# Antibody variants against a helix-turn-helix transcriptional regulator

Target, a helix-turn-helix transcriptional regulator from Paenibacillaceae: MDTIVGRVRHIRKFYKLNQQMFSKAINISQGRLSEIEKNICKPSAETLISLSQTFNVNLNWLLLGKGREIREE

Starting antibody Fv, numbered sequentially along each chain: VH: EVQLVQSGAEVKKPGSSVKVSCKASGGTFSIYTYSWVRQAPGQGLEWMGAIFLIVDMTNYAQKFQGRVTITADESTSTAYMELSSLRSEDTAVYYCARLQHGPAYFKYWGQGTLVTVSS VL: NFMLTQPHSVSESPGKTVTISCTRSSGSIRSYDVQWYQQRPGSAPTTVIYEGTKRPSGVPDRFSGSIDSSSNSASLTISGLKTEDEADYYCQSSDSSTSYAVFGGGTKLTVL

Structure prediction before any mutation:
């Protein structure tokens, strides 16, 4: 997982969610998520914040690939 | 020491509904996915649906769409499966199971609940 | 939308080896993880293989799993059969939607 996009897809698969469920949970369209996962567009800051809050993901890992992917507690 | 403890056996008449409970202990309830799987006498395992608590969504097998409702109560750490319009073919043992994160398998299973549909 | 096909029953003597097949009807067997569950009479299923080839802690190494892309199938192999291995065995996989589970029809293993 060398990119932000790859790490976004990794979190979706970690929780075993399809694109429809995942996109709804982070408040974007399924079409937008598909474009993000195909590296057609980049996720917005708002999307990454929503992902971090919803799935307890460390933003340092999400943005930079450093440290643990899931926040403790 | 995750445990899934289900409600007791039930006998139901055709056309009625049944609601089976599955109480989880030994972990954080609200981030996991709980599936319901049934097994008719002498038959195989059949997936009915799941609740994805991390996102508060459900997914049902097409065969059961419209008859099954899966819910949860986070305050009691309990998942529920309700099956309506019961027929004799719905006589089965009903299991709840928790999906493991990362590794893709059902690690924890309830003990099963026998539901008998007879007139 | 796919099926997993298993033989209805297999039998073999104690100490011998048995292999139970699980053939996927559409989509590649390699694209999605395959699990194997053991179910003894009167009990809930337990996992003996996950991710095609891996054993949970506590499962004896005489249980092994394999994937064969050419036949689009998975296999569970049990060597050194013991009478306590007599059970029903189910394979399980998914499709492009990881929120969906499909079980094979099950195989009754008899140890004679």
């Amino acid at each position: 997982m060398d990119t932000i996009v790859g790490r976004v897809r990794h979190i979706r698969k970690f929780y075993k969610l399809n694109q429809q469920m995942f996109s709804k949970a982070i408040n974007i369209s399924q079409g937008r998520l598909s474009e993000i996962e195909k590296n057609i567009c980049k996720p917005s800051a708002e999307t990454l914040i929503s992902l971090s809050q919803t799935f307890n993901v460390n933003l340092n890992w999400l943005l930079l690939g450093k440290g643990r992917e899931i926040r403790e507690e | 020491e995750v445990q899934l403890v289900q409600s007791g056996a039930e006998v139901k008449k055709p056309g009625s509904s049944v609601k089976v409970s599955c109480k989880a202990s030994g972990g954080t309830f609200s981030i996991y996915t709980y599936s319901w799987v049934r097994q008719a006498p002498g038959q195989g395992l059949e997936w009915m649906g799941a609740i994805f608590l991390i996102v508060d969504m459900t997914n049902y097998a097409q065969k059961f769409q419209g008859r099954v409702t899966i819910t949860a109560d986070e305050s009691t750490s309990t998942a529920y499966m309700e099956l309506s319009s019961l027929r004799s073919e719905d006589t089965a043992v009903y299991y709840c199971a928790r999906l493991q994160h990362g590794p893709a398998y059902f690690k924890y299973w309830g003990q099963g609940t026998l539901v008998t549909v007879s007139s | 939308n796919f099926m997993l096909t298993q033989p209805h029953s297999v039998s073999e003597s104690p100490g011998k080896t048995v292999t139970i097949s699980c053939t996927r009807s559409s989509g590649s067997i390699r694209s999605y993880d395959v699990q194997w569950y053991q179910q003894r009479p009167g009990s809930a299923p337990t996992t003996v293989i996950y991710e095609g080839t891996k054993r949970p802690s506590g499962v004896p190494d005489r249980f092994s799993g394999s994937i064969d892309s050419s036949s689009n199938s998975a296999s569970l192999t049990i060597s050194g059969l013991k009478t306590e291995d007599e059970a029903d065995y189910y394979c399980q996989s998914s499709d492009s939607s990881t929120s969906y589970a499909v079980f094979g029809g099950g195989t009754k293993l008899t140890v004679l």

All structures and outcomes here are computed rather than measured, each effect coming from a comparison of predicted interfaces.

## Step 1

Heavy Ile54, in CDR-H2, rests against target Tyr15 and Phe55. How does methionine in its place affect predicted binding?

Result: Predicted binding weakens, so the starting design stays. The variant cannot be placed reliably, but isoleucine's branched shape may suit these rings better.

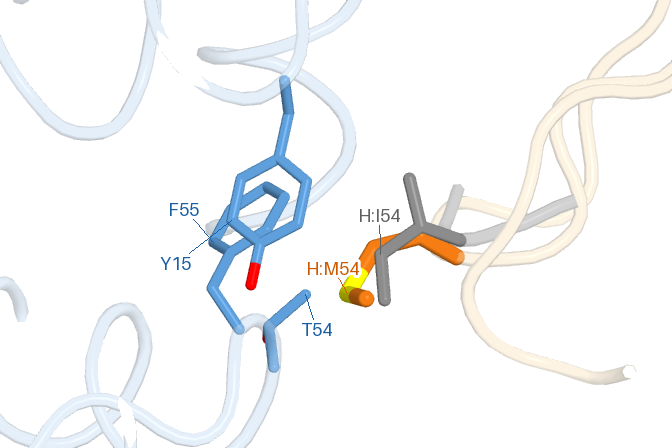
Methionine (orange) in place of heavy Ile54 (gray), with target Tyr15, Thr54 and Phe55 (blue). These views use one predicted model apiece and draw its polar contacts as dashes; only those that persist from model to model count as bonds in the text.

## Step 2

Heavy Ile31, in CDR-H1, grazes target Tyr15. Does methionine in its place leave predicted binding unchanged?

Result: Yes, it is predicted to be about the same, and Ile31 stays. Methionine lies against target Tyr15, but that contact apparently adds little.

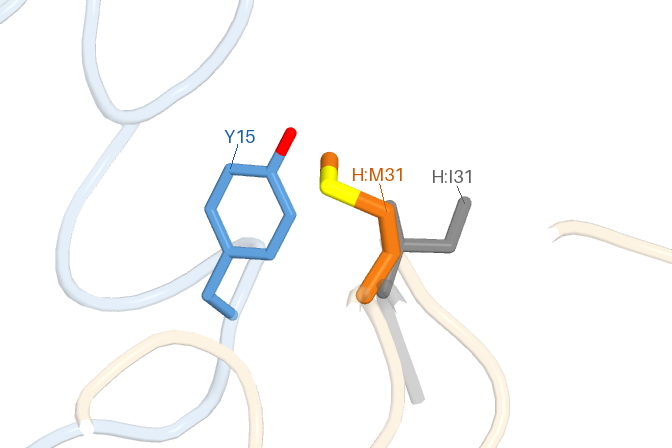
Methionine in place of heavy Ile31, with target Tyr15.

## Step 3

Heavy Met57, in CDR-H2, contacts target Met21 and Lys24. With isoleucine in its place, is the antibody predicted to be less sticky?

Result: Yes, modelled binding drops, and Met57 stays. No dependable structure emerges; the shorter, branched side chain may fit this target helix less well.

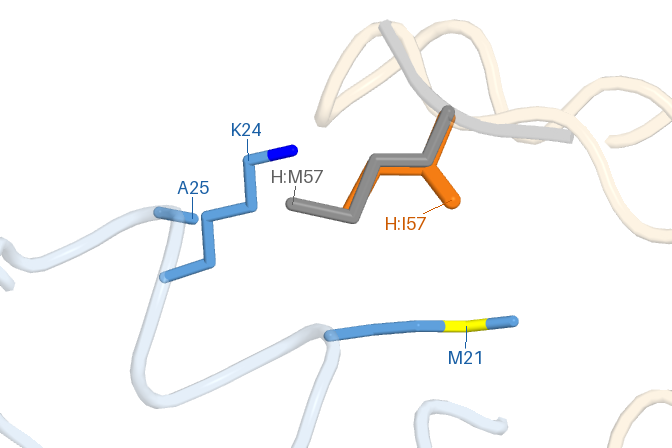
Isoleucine in place of heavy Met57, with target Met21, Lys24 and Ala25.

## Step 4

Heavy Val55, in CDR-H2, nestles against target Leu17, Ala25 and Phe55. True or false: isoleucine in its place would cost some predicted binding?

Result: True, predicted binding falls, and Val55 stays. The new contacts are uncertain, but this hydrophobic patch may lack room for another carbon.

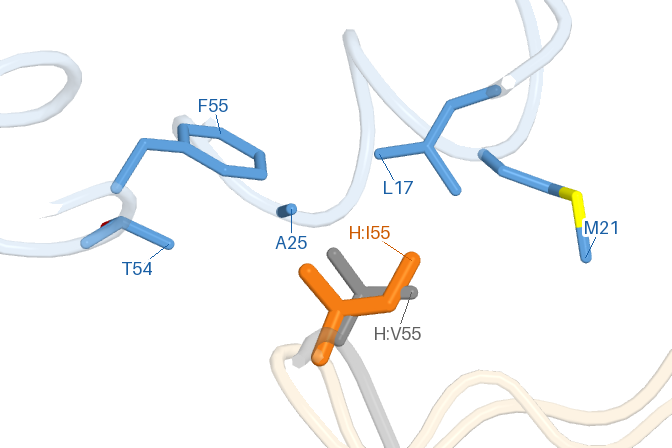
Isoleucine in place of heavy Val55, with target Leu17, Ala25 and Phe55.

## Step 5

Heavy Ala104, in CDR-H3, lightly brushes target Lys16. What does isoleucine in its place do to predicted binding?

Result: Computed binding strength decreases, and Ala104 stays. Without a trustworthy model of the complex, crowding near the lysine is only a plausible reason.

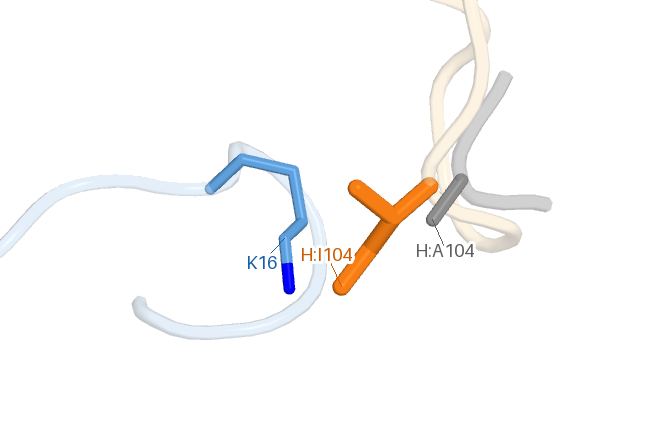
Isoleucine in place of heavy Ala104, with target Lys16.

## Step 6

Heavy Pro103, in CDR-H3, hardly reaches target Lys16. Is predicted binding the same with tryptophan in its place?

Result: No, it is predicted to go down, and Pro103 stays. The variant's placement is unclear. Proline may hold the loop in shape, or tryptophan may be too bulky.

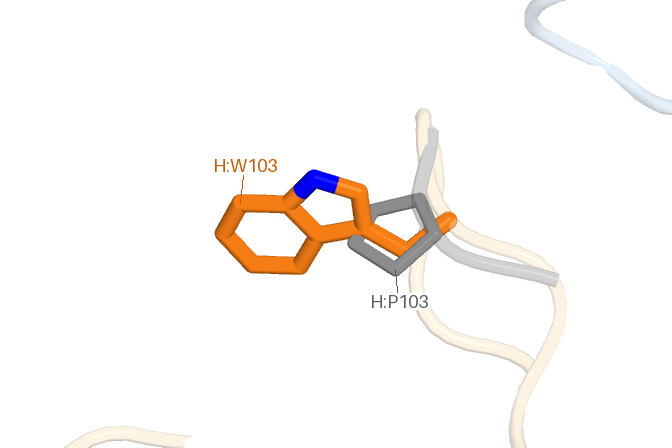
Tryptophan in place of heavy Pro103, with no target residue near enough to show.

## Step 7

Heavy Leu99, in CDR-H3, lies against target Lys16. Does glutamate in its place loosen the predicted grip?

Result: Yes, predicted binding is far weaker, and Leu99 stays. No reliable arrangement is found. Although glutamate could pair with lysine's charge, this position probably needs nonpolar contact with its hydrocarbon stem.

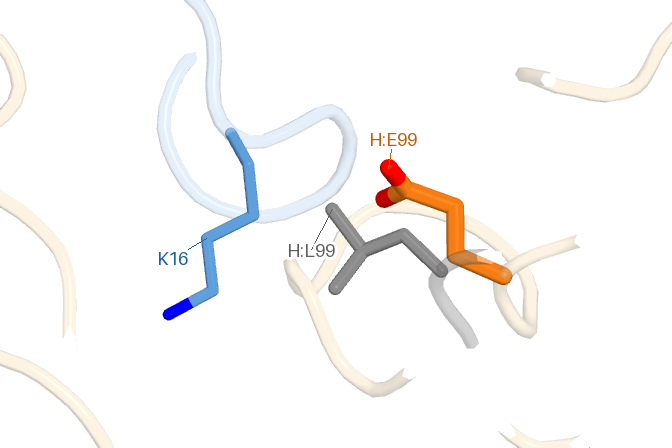
Glutamate in place of heavy Leu99, with target Lys16.

## Step 8

Light Ser94, in CDR-L3, makes no consistent contact with the target. True or false: tryptophan in its place would sacrifice some predicted binding?

Result: False; predicted binding rises greatly, making this the best design so far. Tryptophan presses against target Lys16, which also gains a salt bridge with light Asp33. Covering the lysine's stem and pairing its charge probably outweigh two losses: heavy Asn59's contact with target Met21, and heavy Gly102's backbone hydrogen bond to target Lys16.

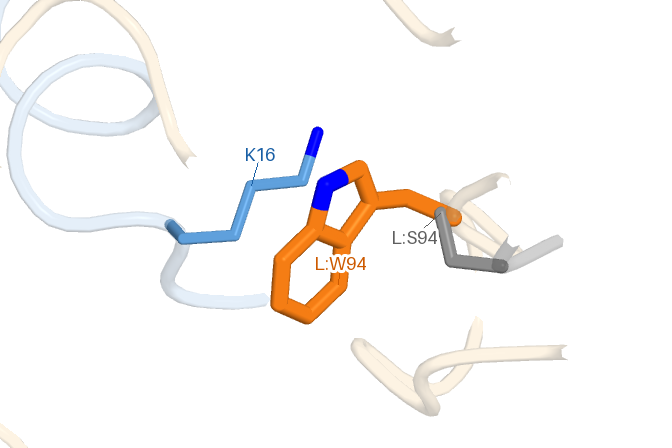
Tryptophan in place of light Ser94, with target Lys16.

## Step 9

With light Trp94 present, heavy Ile54 still contacts target Tyr15 and Phe55. What is the predicted impact of methionine in place of Ile54 now?

Result: Predicted binding decreases sharply, and Ile54 stays. Methionine touches the same rings and heavy Asn59 regains target Met21, but heavy His101 loses target Phe14. As in step 1, shape seems to matter beyond hydrophobicity.

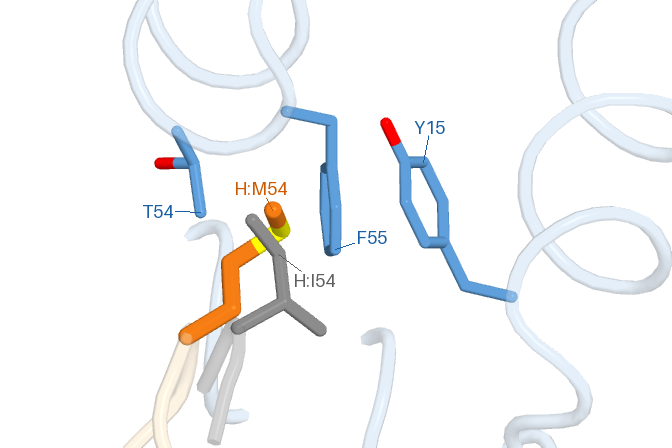
Methionine in place of heavy Ile54, with target Tyr15, Thr54 and Phe55.

## Step 10

Light Ser99, in CDR-L3, hydrogen-bonds to the backbone of target Lys16 and Asn18. Does glycine in its place leave modelled binding unchanged?

Result: No, modelled binding goes down, and Ser99 stays. Glycine only skims those residues, although heavy Asn59 picks up target Met21. Losing the hydroxyl that holds the target loop is the likely cost.

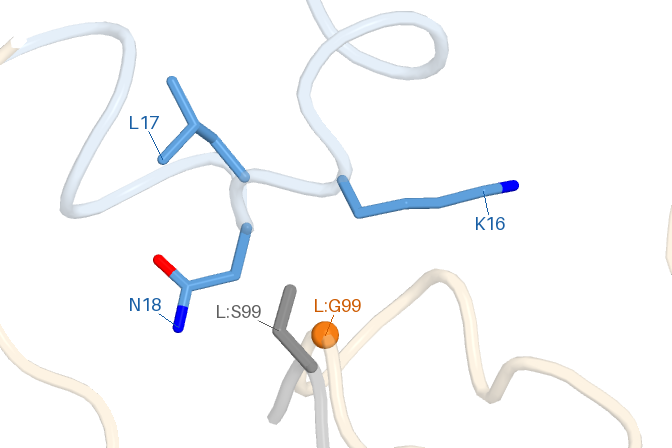
Glycine in place of light Ser99, with target Lys16, Leu17 and Asn18.

## Step 11

Heavy Gly102, in CDR-H3, shares a backbone-to-backbone hydrogen bond with target Phe14. Is valine in its place expected to make the antibody less sticky?

Result: Yes, expected binding is weaker, and Gly102 stays. Packing against target Phe14 replaces the bond, heavy Ala104 loses contact with target Lys16, and heavy Ile31 meets target Glu73. Glycine probably lets the backbones approach closely.

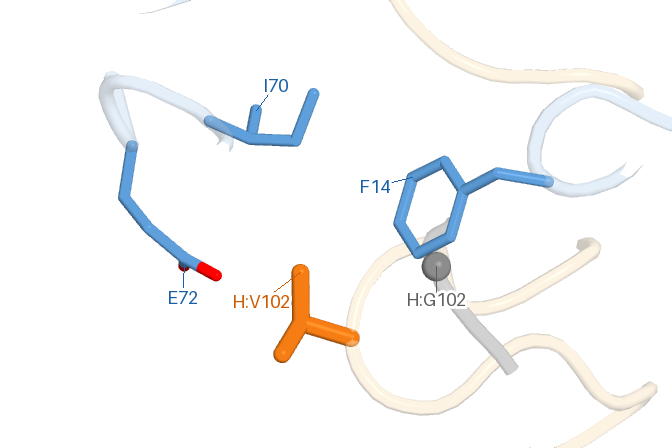
Valine in place of heavy Gly102, with target Phe14, Ile70 and Glu72, the old antibody overlaid on the new pose.

## Step 12

Heavy Leu99 still leans on target Lys16. True or false: serine in its place would reduce predicted binding?

Result: True, the predicted loss is large, and Leu99 stays. The contacts cannot be assigned reliably, but serine and glutamate together suggest a need for a sizeable nonpolar side chain.

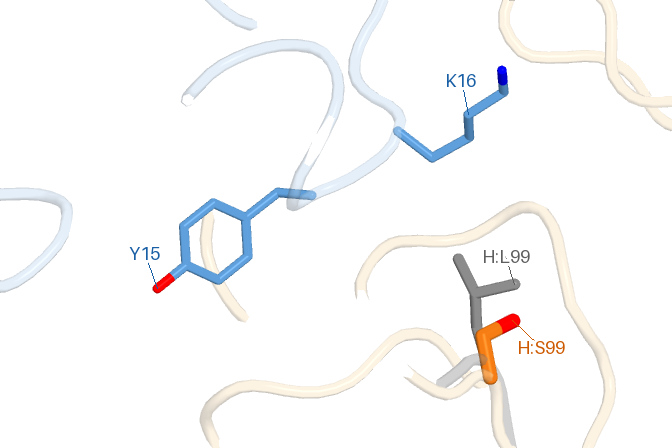
Serine in place of heavy Leu99, with target Tyr15 and Lys16, the variant overlaid on the earlier design's pose.

## Step 13

Light Ser99 hydrogen-bonds to the target backbone at Lys16 and Asn18. How does phenylalanine in its place change computed binding?

Result: Computed binding falls steeply, and Ser99 stays. The bound arrangement is uncertain. Like glycine, phenylalanine lacks the hydroxyl, and its ring may also crowd the target loop.

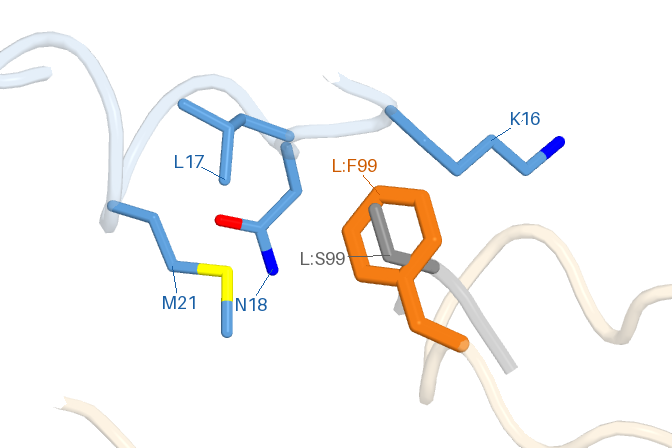
Phenylalanine in place of light Ser99, with target Lys16, Leu17, Asn18 and Met21.

## Step 14

Light Ser96, in CDR-L3, makes only glancing contact with target Asn18. Does predicted binding stay level with aspartate in its place?

Result: No, predicted binding goes up, and this becomes the best design so far. Aspartate forms a salt bridge with target Arg12, which likely explains the gain.

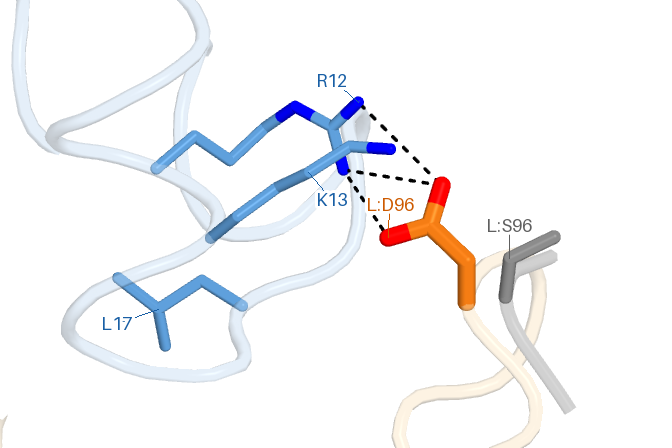
Aspartate in place of light Ser96, with target Arg12, Lys13 and Leu17.

## Step 15

Light Asp96 pairs with target Arg12. With arginine in place of Asp96, is the antibody predicted to hold less tightly?

Result: Yes, predicted binding is much weaker, and Asp96 stays. Arginine loses the salt bridge and merely grazes target Asn18, though heavy Gly102 gains a backbone hydrogen bond with target Phe14. Repulsion from target Arg12 probably adds to the loss.

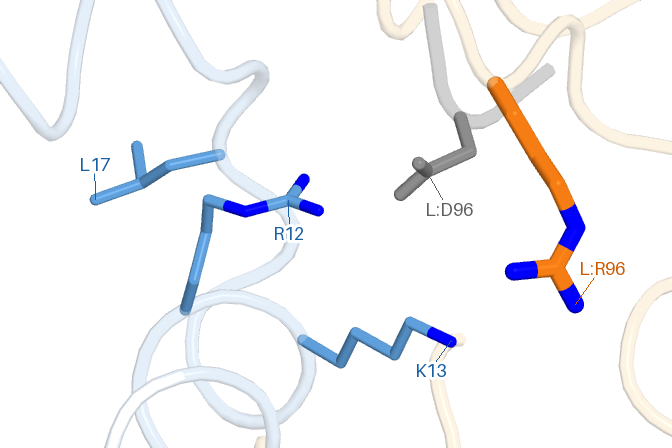
Arginine in place of light Asp96, with target Arg12, Lys13 and Leu17.

## Step 16

In the best design so far, heavy Ala104 sits against target Lys16. True or false: glycine in its place would cost some predicted binding?

Result: False; predicted binding improves, and the mutation is kept. Glycine scarcely contacts the lysine. Heavy Gly102 gains its backbone hydrogen bond with target Phe14, while light Ser99 loses its bond to target Asn18. Less bulk or more flexibility may help CDR-H3 settle, consistent with step 5.

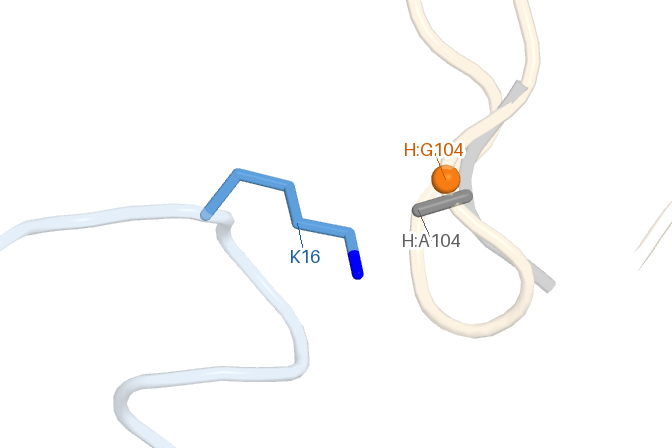
Glycine in place of heavy Ala104, with target Lys16.

## What the predictions favor

The overall best design: VH: EVQLVQSGAEVKKPGSSVKVSCKASGGTFSIYTYSWVRQAPGQGLEWMGAIFLIVDMTNYAQKFQGRVTITADESTSTAYMELSSLRSEDTAVYYCARLQHGPGYFKYWGQGTLVTVSS VL: NFMLTQPHSVSESPGKTVTISCTRSSGSIRSYDVQWYQQRPGSAPTTVIYEGTKRPSGVPDRFSGSIDSSSNSASLTISGLKTEDEADYYCQSWDDSTSYAVFGGGTKLTVL

It carries light Trp94, light Asp96 and heavy Gly104. Its interface is modelled with confidence, and it is predicted to bind far better than the start.

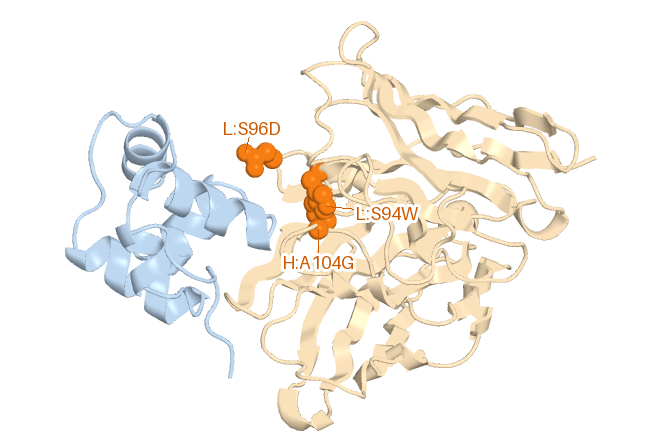
The whole final complex, target pale blue and antibody pale orange, with side chains that differ from the start as orange spheres.

On the target's hydrophobic face (Tyr15, Leu17, Met21, Ala25 and Phe55), the predictions favor closely fitted nonpolar side chains: heavy Phe52, Ile54, Val55 and Met57. Even conservative mutations at the last three weaken modelled binding.

Around target Lys16, they favor nonpolar cover from heavy Leu99 and light Trp94, with the small hydroxyl side chain of light Ser99 bonding to the lysine's backbone. They also favor a negative charge at light 96, facing target Arg12, and a compact heavy Gly102, Pro103 and Gly104, with Gly102 bonded to the backbone of target Phe14.

They argue against polar residues at heavy 99, added bulk at heavy 102 to 104, removing the hydroxyl at light 99, and a positive charge at light 96.